Interviewer: The target is the preprotein translocase subunit SecB from Moorella: MIDKSIESNLIFRGYKVLHLSYKLNQNFKSQKNKSIPLDFKVRTESTVDETNNEITVDLFCNIFEESPEKDNPFHLEVNLRGWFKTNSAVEKNELYRYAEINAPAILFPS

The starting binder is: MRIDISRGSPQWAALEHIAQLLREAGLEELALLFVEMVAALASGDDEEFEEVQRELEREVRRIRRRRRRR

Computed backbone of the complex, before any changes:
């Protein structure tokens, strides 16, 4: 059971798409009878606004990120930003824990 | 062309979650095309992939044009 006091301390305000990009590799040469390993990378970056008790979490999603050592069939990039607010009862040092652990997990559960 | 992914895998679940975030952001057509493209890649259906990826490219361009006008 999820701790109800944790849920009430961290309020999800919404999100938006920051960046969206799709690029086909017209020169990609697939090998017959061979599956391509999926290259799917996700990372997050959190920012804390101590004054306003706000947290932003940027989610960076890349499918087949471009690499000098690898020829990929396409590159799809999706970057999202989620906004969160804590209530005033959350101490400032706990704010960073929410930003590092709880808020990213709400935006992208792993 | 075929990617190594199966329904029920953690990778598939992660891709479906991205699609859900896109839907909640109001980009329902893009989310649909994304799932269809991944499914075509998973099954190795080259004709479906080519059709869907063209539609996805057009949809991405349409979304980017709308954002610039605002």
């Amino acid at each position: 059971m999820i701790d109800k006091s944790i849920e009430s301390n961290l309020i999800f305000r919404g999100y938006k798409v920051l960046h969206l990009s799709y690029k086909l590799n017209q020169n990609f040469k697939s090998q017959k009878n061979k599956s391509i390993p999926l290259d799917f990378k996700v990372r997050t970056e959190s920012t804390v606004d101590e004054t306003n008790n706000e947290i932003t979490v940027d989610l960076f999603c890349n499918i087949f990120e471009e690499s000098p050592e690898k020829d990929n069939p396409f590159h799809l990039e999706v970057n999202l930003r989620g906004w969160f607010k804590t209530n005033s009862a959350v101490e400032k040092n706990e704010l960073y824990r929410y930003a590092e652990i709880n808020a990213p997990a709400i935006l992208f559960p792993s | 062309m075929r990617i190594d992914i199966s329904r029920g895998s953690p990778q598939w679940a992660a891709l479906e979650h991205i699609a859900q975030l896109l839907r909640e952001a109001g980009l329902e057509e893009l989310a649909l095309l994304f799932v269809e493209m991944v499914a075509a890649l998973a099954s190795g259906d080259d004709e479906e992939f080519e059709e869907v990826q063209r539609e996805l490219e057009r949809e991405v361009r349409r979304i980017r044009r709308r954002r610039r006008r605002r």

Designer: Every structure and every effect on binding here is computed, not measured.

Interviewer: The first trial puts tryptophan in place of both binder Leu41, which touches target Phe74, and binder Gln53, which hydrogen-bonds to target Tyr22 and touches Leu24. Which way does affinity move?

Designer: Sharply downward, in the prediction. The binder has no reliable placement, so contacts cannot explain it. Two large rings may crowd the interface.

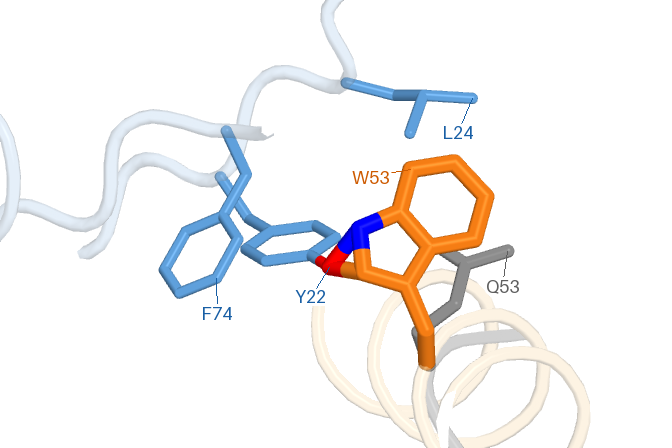
Tryptophan in place of Gln53, with the old side chain gray, the new one orange, and target Tyr22, Leu24 and Phe74 blue. Throughout, dashed lines are the polar contacts of just the one model drawn; only those that persist from model to model count as bonds in the text.

Interviewer: Binder Leu21 touches target Tyr15 and Leu80, and binder Leu56 touches target Tyr22. What would you expect from lysine in place of both?

Designer: Probably much weaker binding. No convincing complex emerges. Burying charge is a plausible cost, though neither lysine can be singled out.

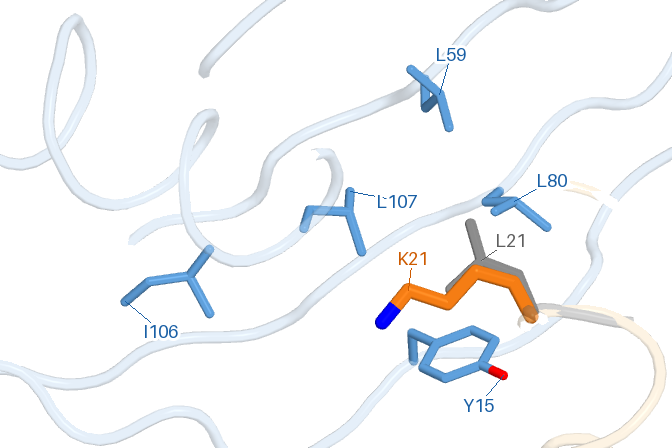
Lysine in place of Leu21, with target Tyr15 and Leu80.

Interviewer: Is it true that phenylalanine in place of Leu56, against target Tyr22, would leave binding unaffected?

Designer: Yes, essentially, as modelled. The ring keeps that contact and adds target Leu76, so a larger hydrophobic group seems to fit without helping. Leucine stays.

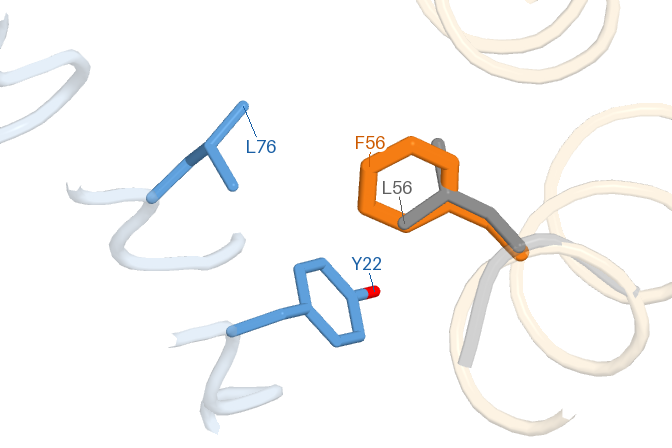
Phenylalanine in place of Leu56, with target Tyr22 and Leu76.

Interviewer: Where does affinity go with arginine in place of Ala14, which meets target Phe40 from the binder's first helix?

Designer: Upward, by prediction, making this the best design so far. Arginine touches both Phe40 and Phe108 of the target, probably because its long side chain can lie along aromatic rings.

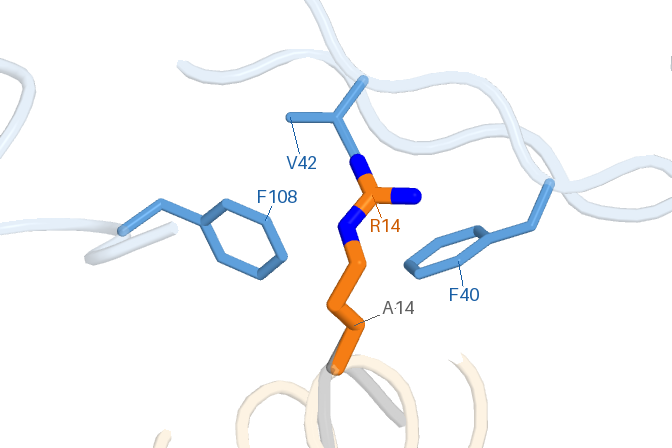
Arginine in place of Ala14, with target Phe40 and Phe108.

Interviewer: Binder Ile18 touches target Phe40, Cys61 and Phe108, while Asp46, in the binder's third helix, has no stable partner. What should methionine in place of Ile18 and tryptophan in place of Asp46 do?

Designer: They are predicted to strengthen binding, and both join Arg14 in the best design so far. Met18 trades target Phe108 for Val78, and Trp46 reaches target Phe28. A flexible chain may fit better, or the ring may bury more surface; this trial cannot separate them.

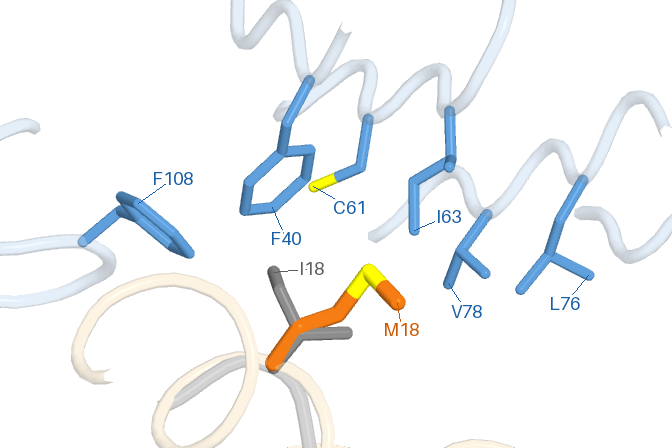
Methionine in place of Ile18, with target Phe40, Cys61, Val78 and Phe108.

Interviewer: Would valine in place of Leu56, on target Tyr22, leave that design's binding unchanged?

Designer: No, predicted binding drops. Valine still touches Tyr22, but may be too short to cover it as leucine or phenylalanine does, and it suits helices less well.

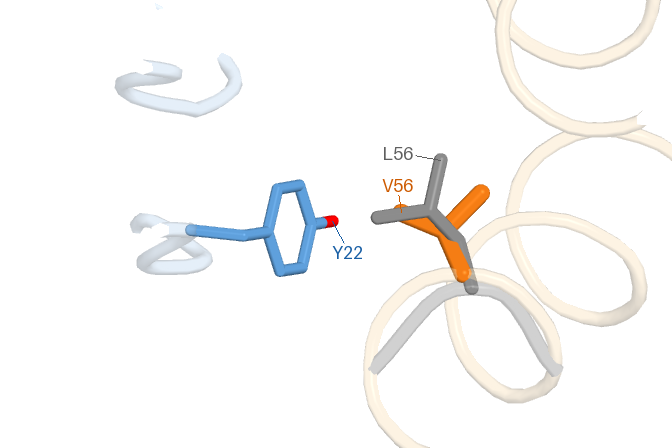
Valine in place of Leu56, with target Tyr22.

Interviewer: Ile3, in the binder's opening loop, rests on target Ile36 and Phe64. Which way does valine in its place move affinity?

Designer: Nowhere much, computationally, so isoleucine stays. Valine keeps both partners and adds target Leu38, suggesting that either branched side chain serves.

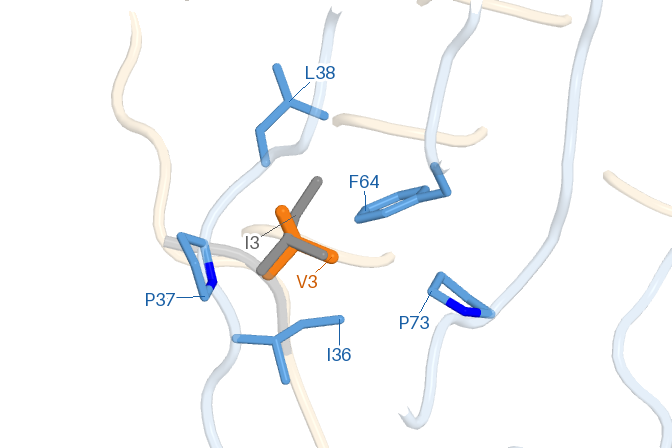
Valine in place of Ile3, with target Ile36, Leu38 and Phe64.

Interviewer: What do you expect from arginine in place of Leu21, beside target Tyr15 and Leu80?

Designer: I expect weaker binding. Arginine keeps those neighbours and hydrogen-bonds to the target backbone at Ile106 and Leu107, but binder His17 loses its bond to Leu107. The new bonds may not repay that loss and the cost of burying charge.

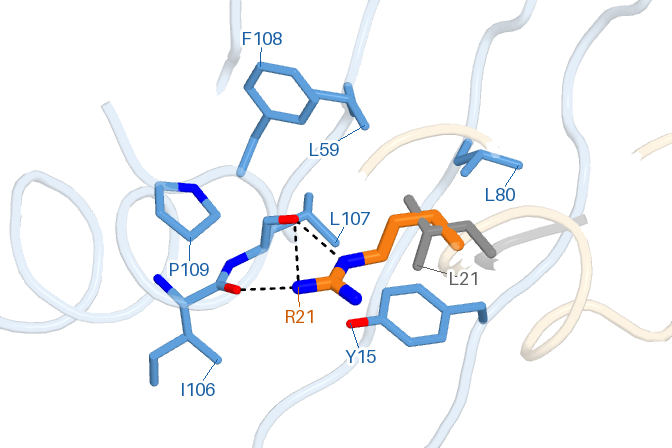
Arginine in place of Leu21, with target Tyr15, Leu80, Ile106 and Leu107.

Interviewer: Is binding unaffected by proline in place of Leu41, which touches target Pro73 and Phe74 from the second helix?

Designer: Essentially, yes, in the prediction, although proline often disrupts helices. Both contacts go, as does that of binder Trp46 with target Phe28, so they may matter little. Leucine is retained.

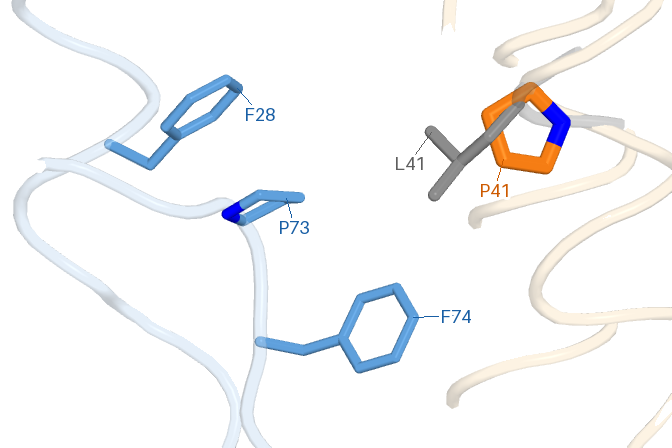
Proline in place of Leu41, with target Phe28, Pro73 and Phe74.

Interviewer: Which direction does affinity take with valine in place of Trp46, against target Phe28?

Designer: Modelled affinity stays put. Valine also reaches Phe28, so the large ring appears unnecessary, though it remains in the design.

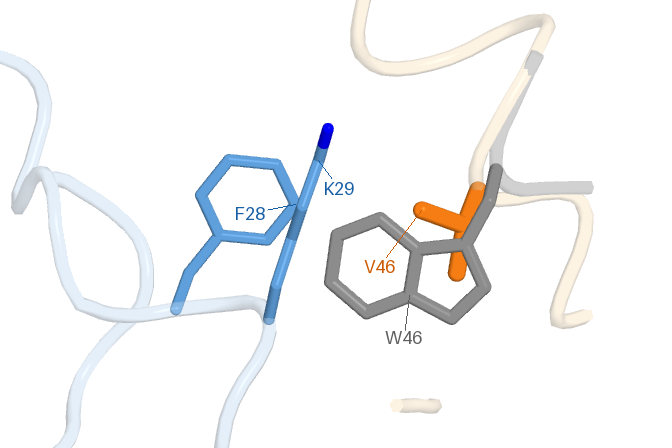
Valine in place of Trp46, with target Phe28 and Lys29.

Interviewer: Binder Gln11 grazes target Leu38, and binder Leu22 grazes target Val17 and Val78. What would leucine in place of Gln11 and methionine in place of Leu22 do?

Designer: Weaken binding, the prediction says. Leu11 settles against target Leu38 and Phe40, while Met22 only brushes Val78 and Leu80. Binder Arg14 and Leu21 lose their hydrogen bonds to target Phe40 and Tyr15 respectively, perhaps outweighing the added packing.

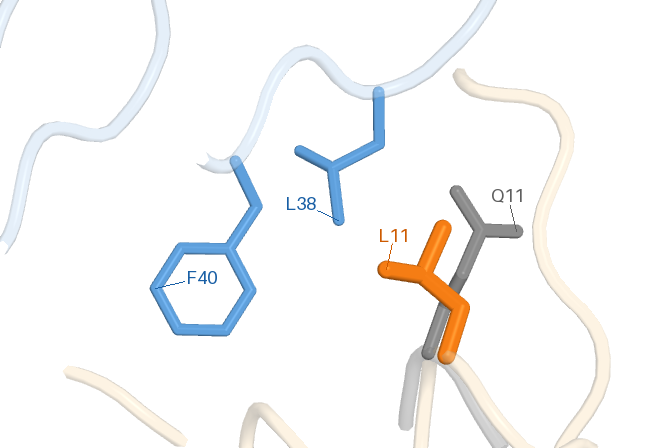
Leucine in place of Gln11, with target Leu38 and Phe40.

Interviewer: Is it true that histidine in place of Leu27, a loop residue touching target Val17, makes no difference?

Designer: Yes, computed binding is about the same. Histidine maintains the contact, suggesting a tolerant position, but is not carried forward.

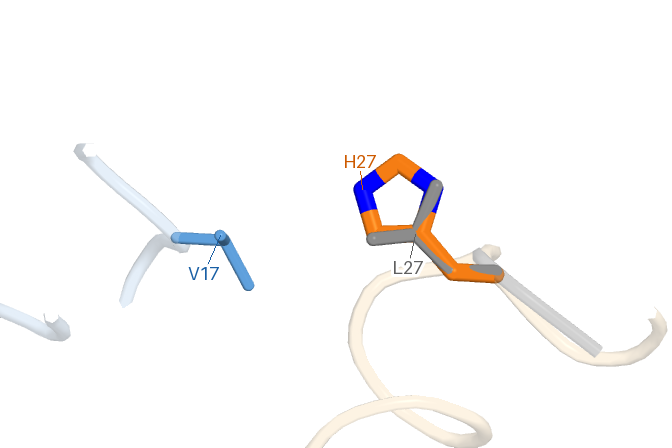
Histidine in place of Leu27, with target Val17.

Interviewer: Binder Leu15 lies on target Leu38 and Phe40, and binder Gln20 skims target Tyr15. Where does affinity go with lysine in place of Leu15 and glutamate in place of Gln20?

Designer: Downward, as predicted. Glu20 touches target Met1 and bonds to its backbone, but Lys15 hardly reaches the leucine's partners. Lost hydrophobic packing could be responsible, though neither substitution is tested alone.

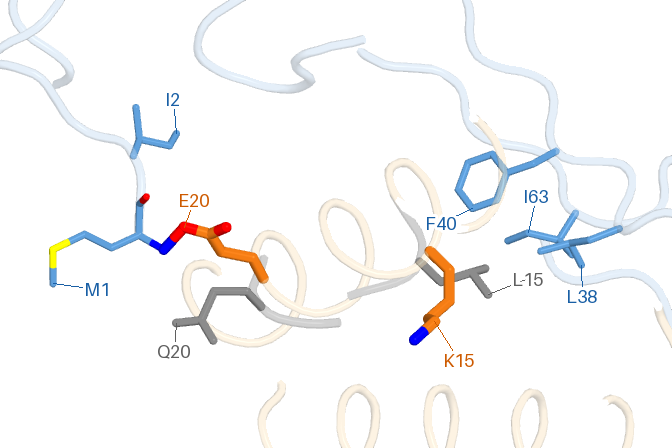
Lysine in place of Leu15 and glutamate in place of Gln20, with target Met1, Leu38 and Phe40.

Interviewer: Binder Gln53 hydrogen-bonds to target Tyr22 and touches Leu24. What, if anything, would serine in its place do?

Designer: Probably nothing to predicted binding, so glutamine stays. Serine preserves the bond and the contact, so a small polar group seems sufficient.

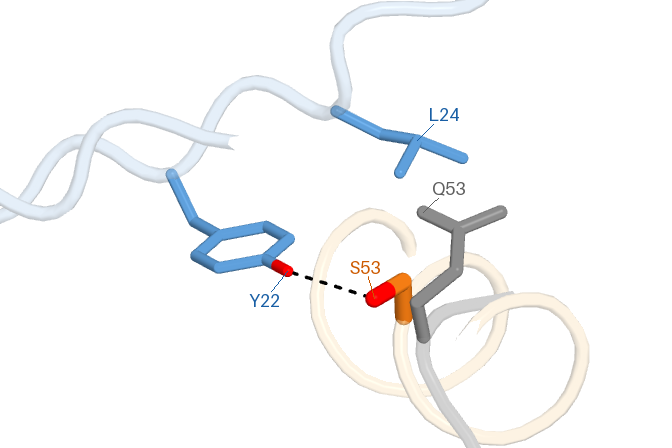
Serine in place of Gln53, with target Tyr22 and Leu24.

Interviewer: Would valine in place of Ile5, a loop residue just brushing target Leu38, leave binding as it is?

Designer: Yes, essentially, in the model. Valine sits more firmly against Leu38, apparently too small a gain to matter. Isoleucine stays.

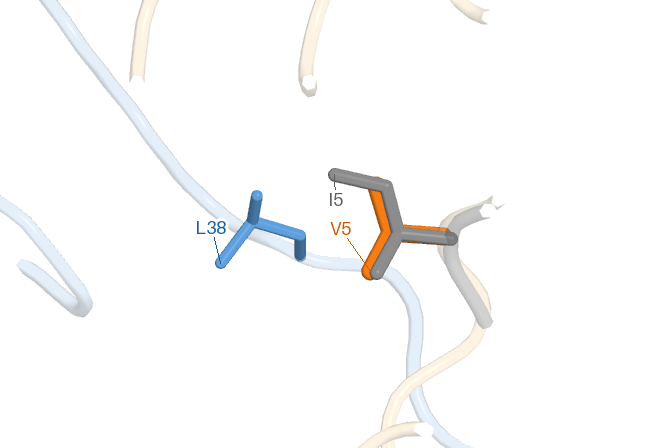
Valine in place of Ile5, with target Leu38.

Interviewer: Which way does affinity move with tyrosine in place of Leu21, against target Tyr15 and Leu80?

Designer: Steeply downward, by prediction. Tyrosine keeps those contacts and bonds to the backbone of target Leu107, while binder His17 again loses its bond there. Like arginine, a larger side chain with a polar tip may compete with His17.

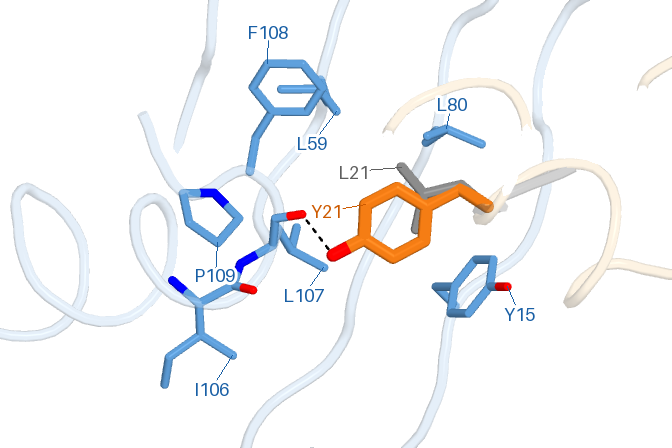
Tyrosine in place of Leu21, with target Tyr15, Leu80 and Leu107.

Interviewer: What would you expect of tyrosine in place of Gln53, the partner of target Tyr22 and Leu24?

Designer: I would expect far weaker binding. The Leu24 contact survives, but the hydrogen bond to Tyr22 disappears, and binder Leu15 loses target Leu38 and Phe40. The ring may be too bulky to bond as glutamine and serine do.

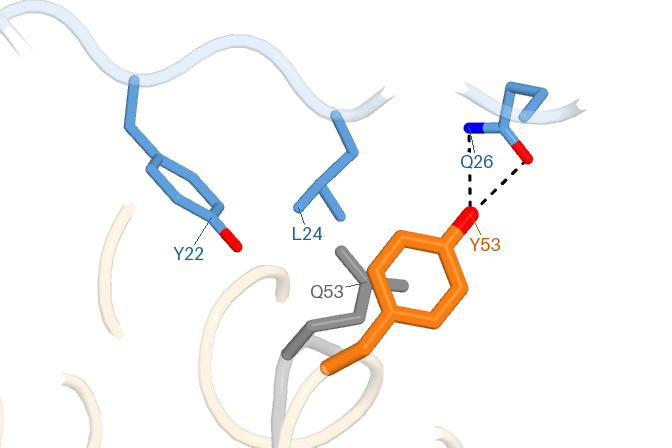
Tyrosine in place of Gln53, with target Tyr22 and Leu24.

Interviewer: Binder Ile3 touches target Ile36 and Phe64, and binder Val60 touches target Leu20 and Tyr22. Is binding indifferent to phenylalanine in place of Ile3 with tryptophan in place of Val60?

Designer: No, computed binding falls greatly. Phe3 loses target Phe64, while Trp60 adds target Ser21. Binder Met18 and Phe34 also lose target Cys61 and Ile63 respectively, so either ring may disturb the central packing.

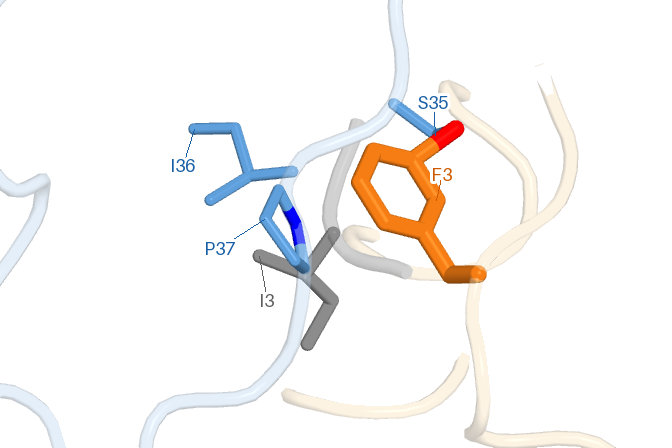
Phenylalanine in place of Ile3, with the old binder overlaid on the new pose beside target Ser35, Ile36 and Pro37.

Interviewer: Binder Arg2 pairs its backbone with target Lys34 and Ile36 and touches Ser35; binder Met37 touches target Tyr22 and Phe74. Where does affinity go with serine in place of Arg2 and tyrosine in place of Met37?

Designer: Far downward, as modelled. Ser2 keeps the backbone bonds but loses Ser35. Tyr37 adds a hydrogen bond to Tyr22, yet binder Phe49 loses target Leu24 and Phe74. The new ring may displace Phe49, though the serine could also contribute.

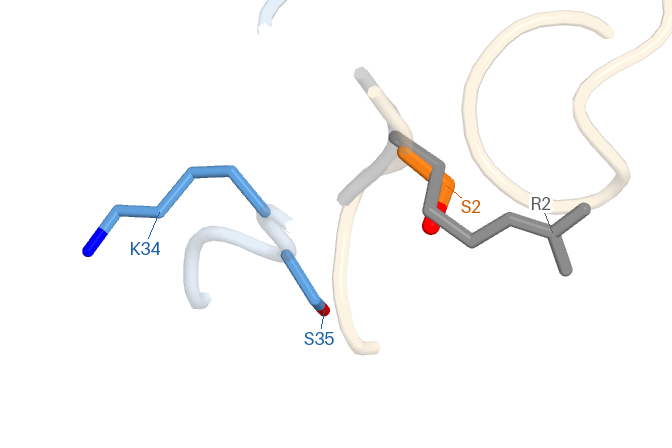
Serine in place of Arg2, with target Lys34 and Ser35.

Interviewer: Which design is best overall?

Designer: By prediction, the one with arginine in place of Ala14, methionine in place of Ile18 and tryptophan in place of Asp46: MRIDISRGSPQWARLEHMAQLLREAGLEELALLFVEMVAALASGDWEEFEEVQRELEREVRRIRRRRRRR

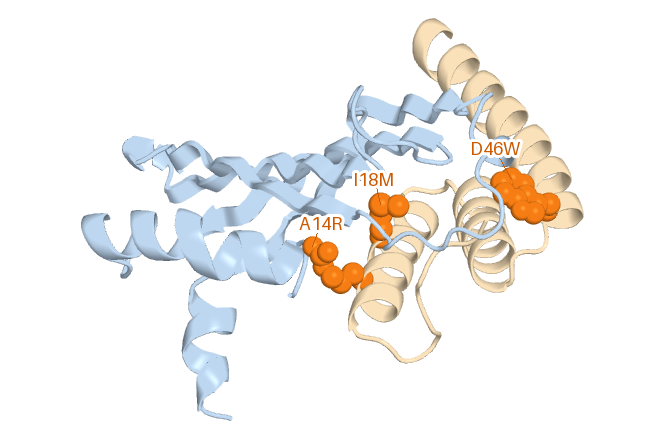
The final complex, with the target pale blue, the binder pale orange, and the substituted Arg14, Met18 and Trp46 side chains as orange spheres.

Interviewer: What does this target want from a binder?

Designer: The predictions favor well-fitted hydrophobic side chains against its strands. In the binder's first helix, that means Leu15 and Met18 around target Phe40, joined by the long Arg14, and Leu21 against target Tyr15 and Leu80. In the other helices, Phe34, Met37, Phe49 and Val60 cover target Leu20, Tyr22, Leu24, Ile63, Phe74 and Leu76, with leucine or phenylalanine at binder position 56.

They also favor keeping hydrogen bonds from binder His17 to the backbone of target Leu107, and from glutamine or serine at 53 to target Tyr22. The opening loop pairs with the backbone of target Ile36 and accepts isoleucine or valine at 3. Binder positions 5, 27, 41 and 46 tolerate the substitutions tried.

The predictions argue against arginine or tyrosine at 21, tyrosine at 53 and valine at 56. Lysine at hydrophobic contacts and large rings at 3, 37 or 60 also look unfavorable, though that evidence comes only from paired substitutions.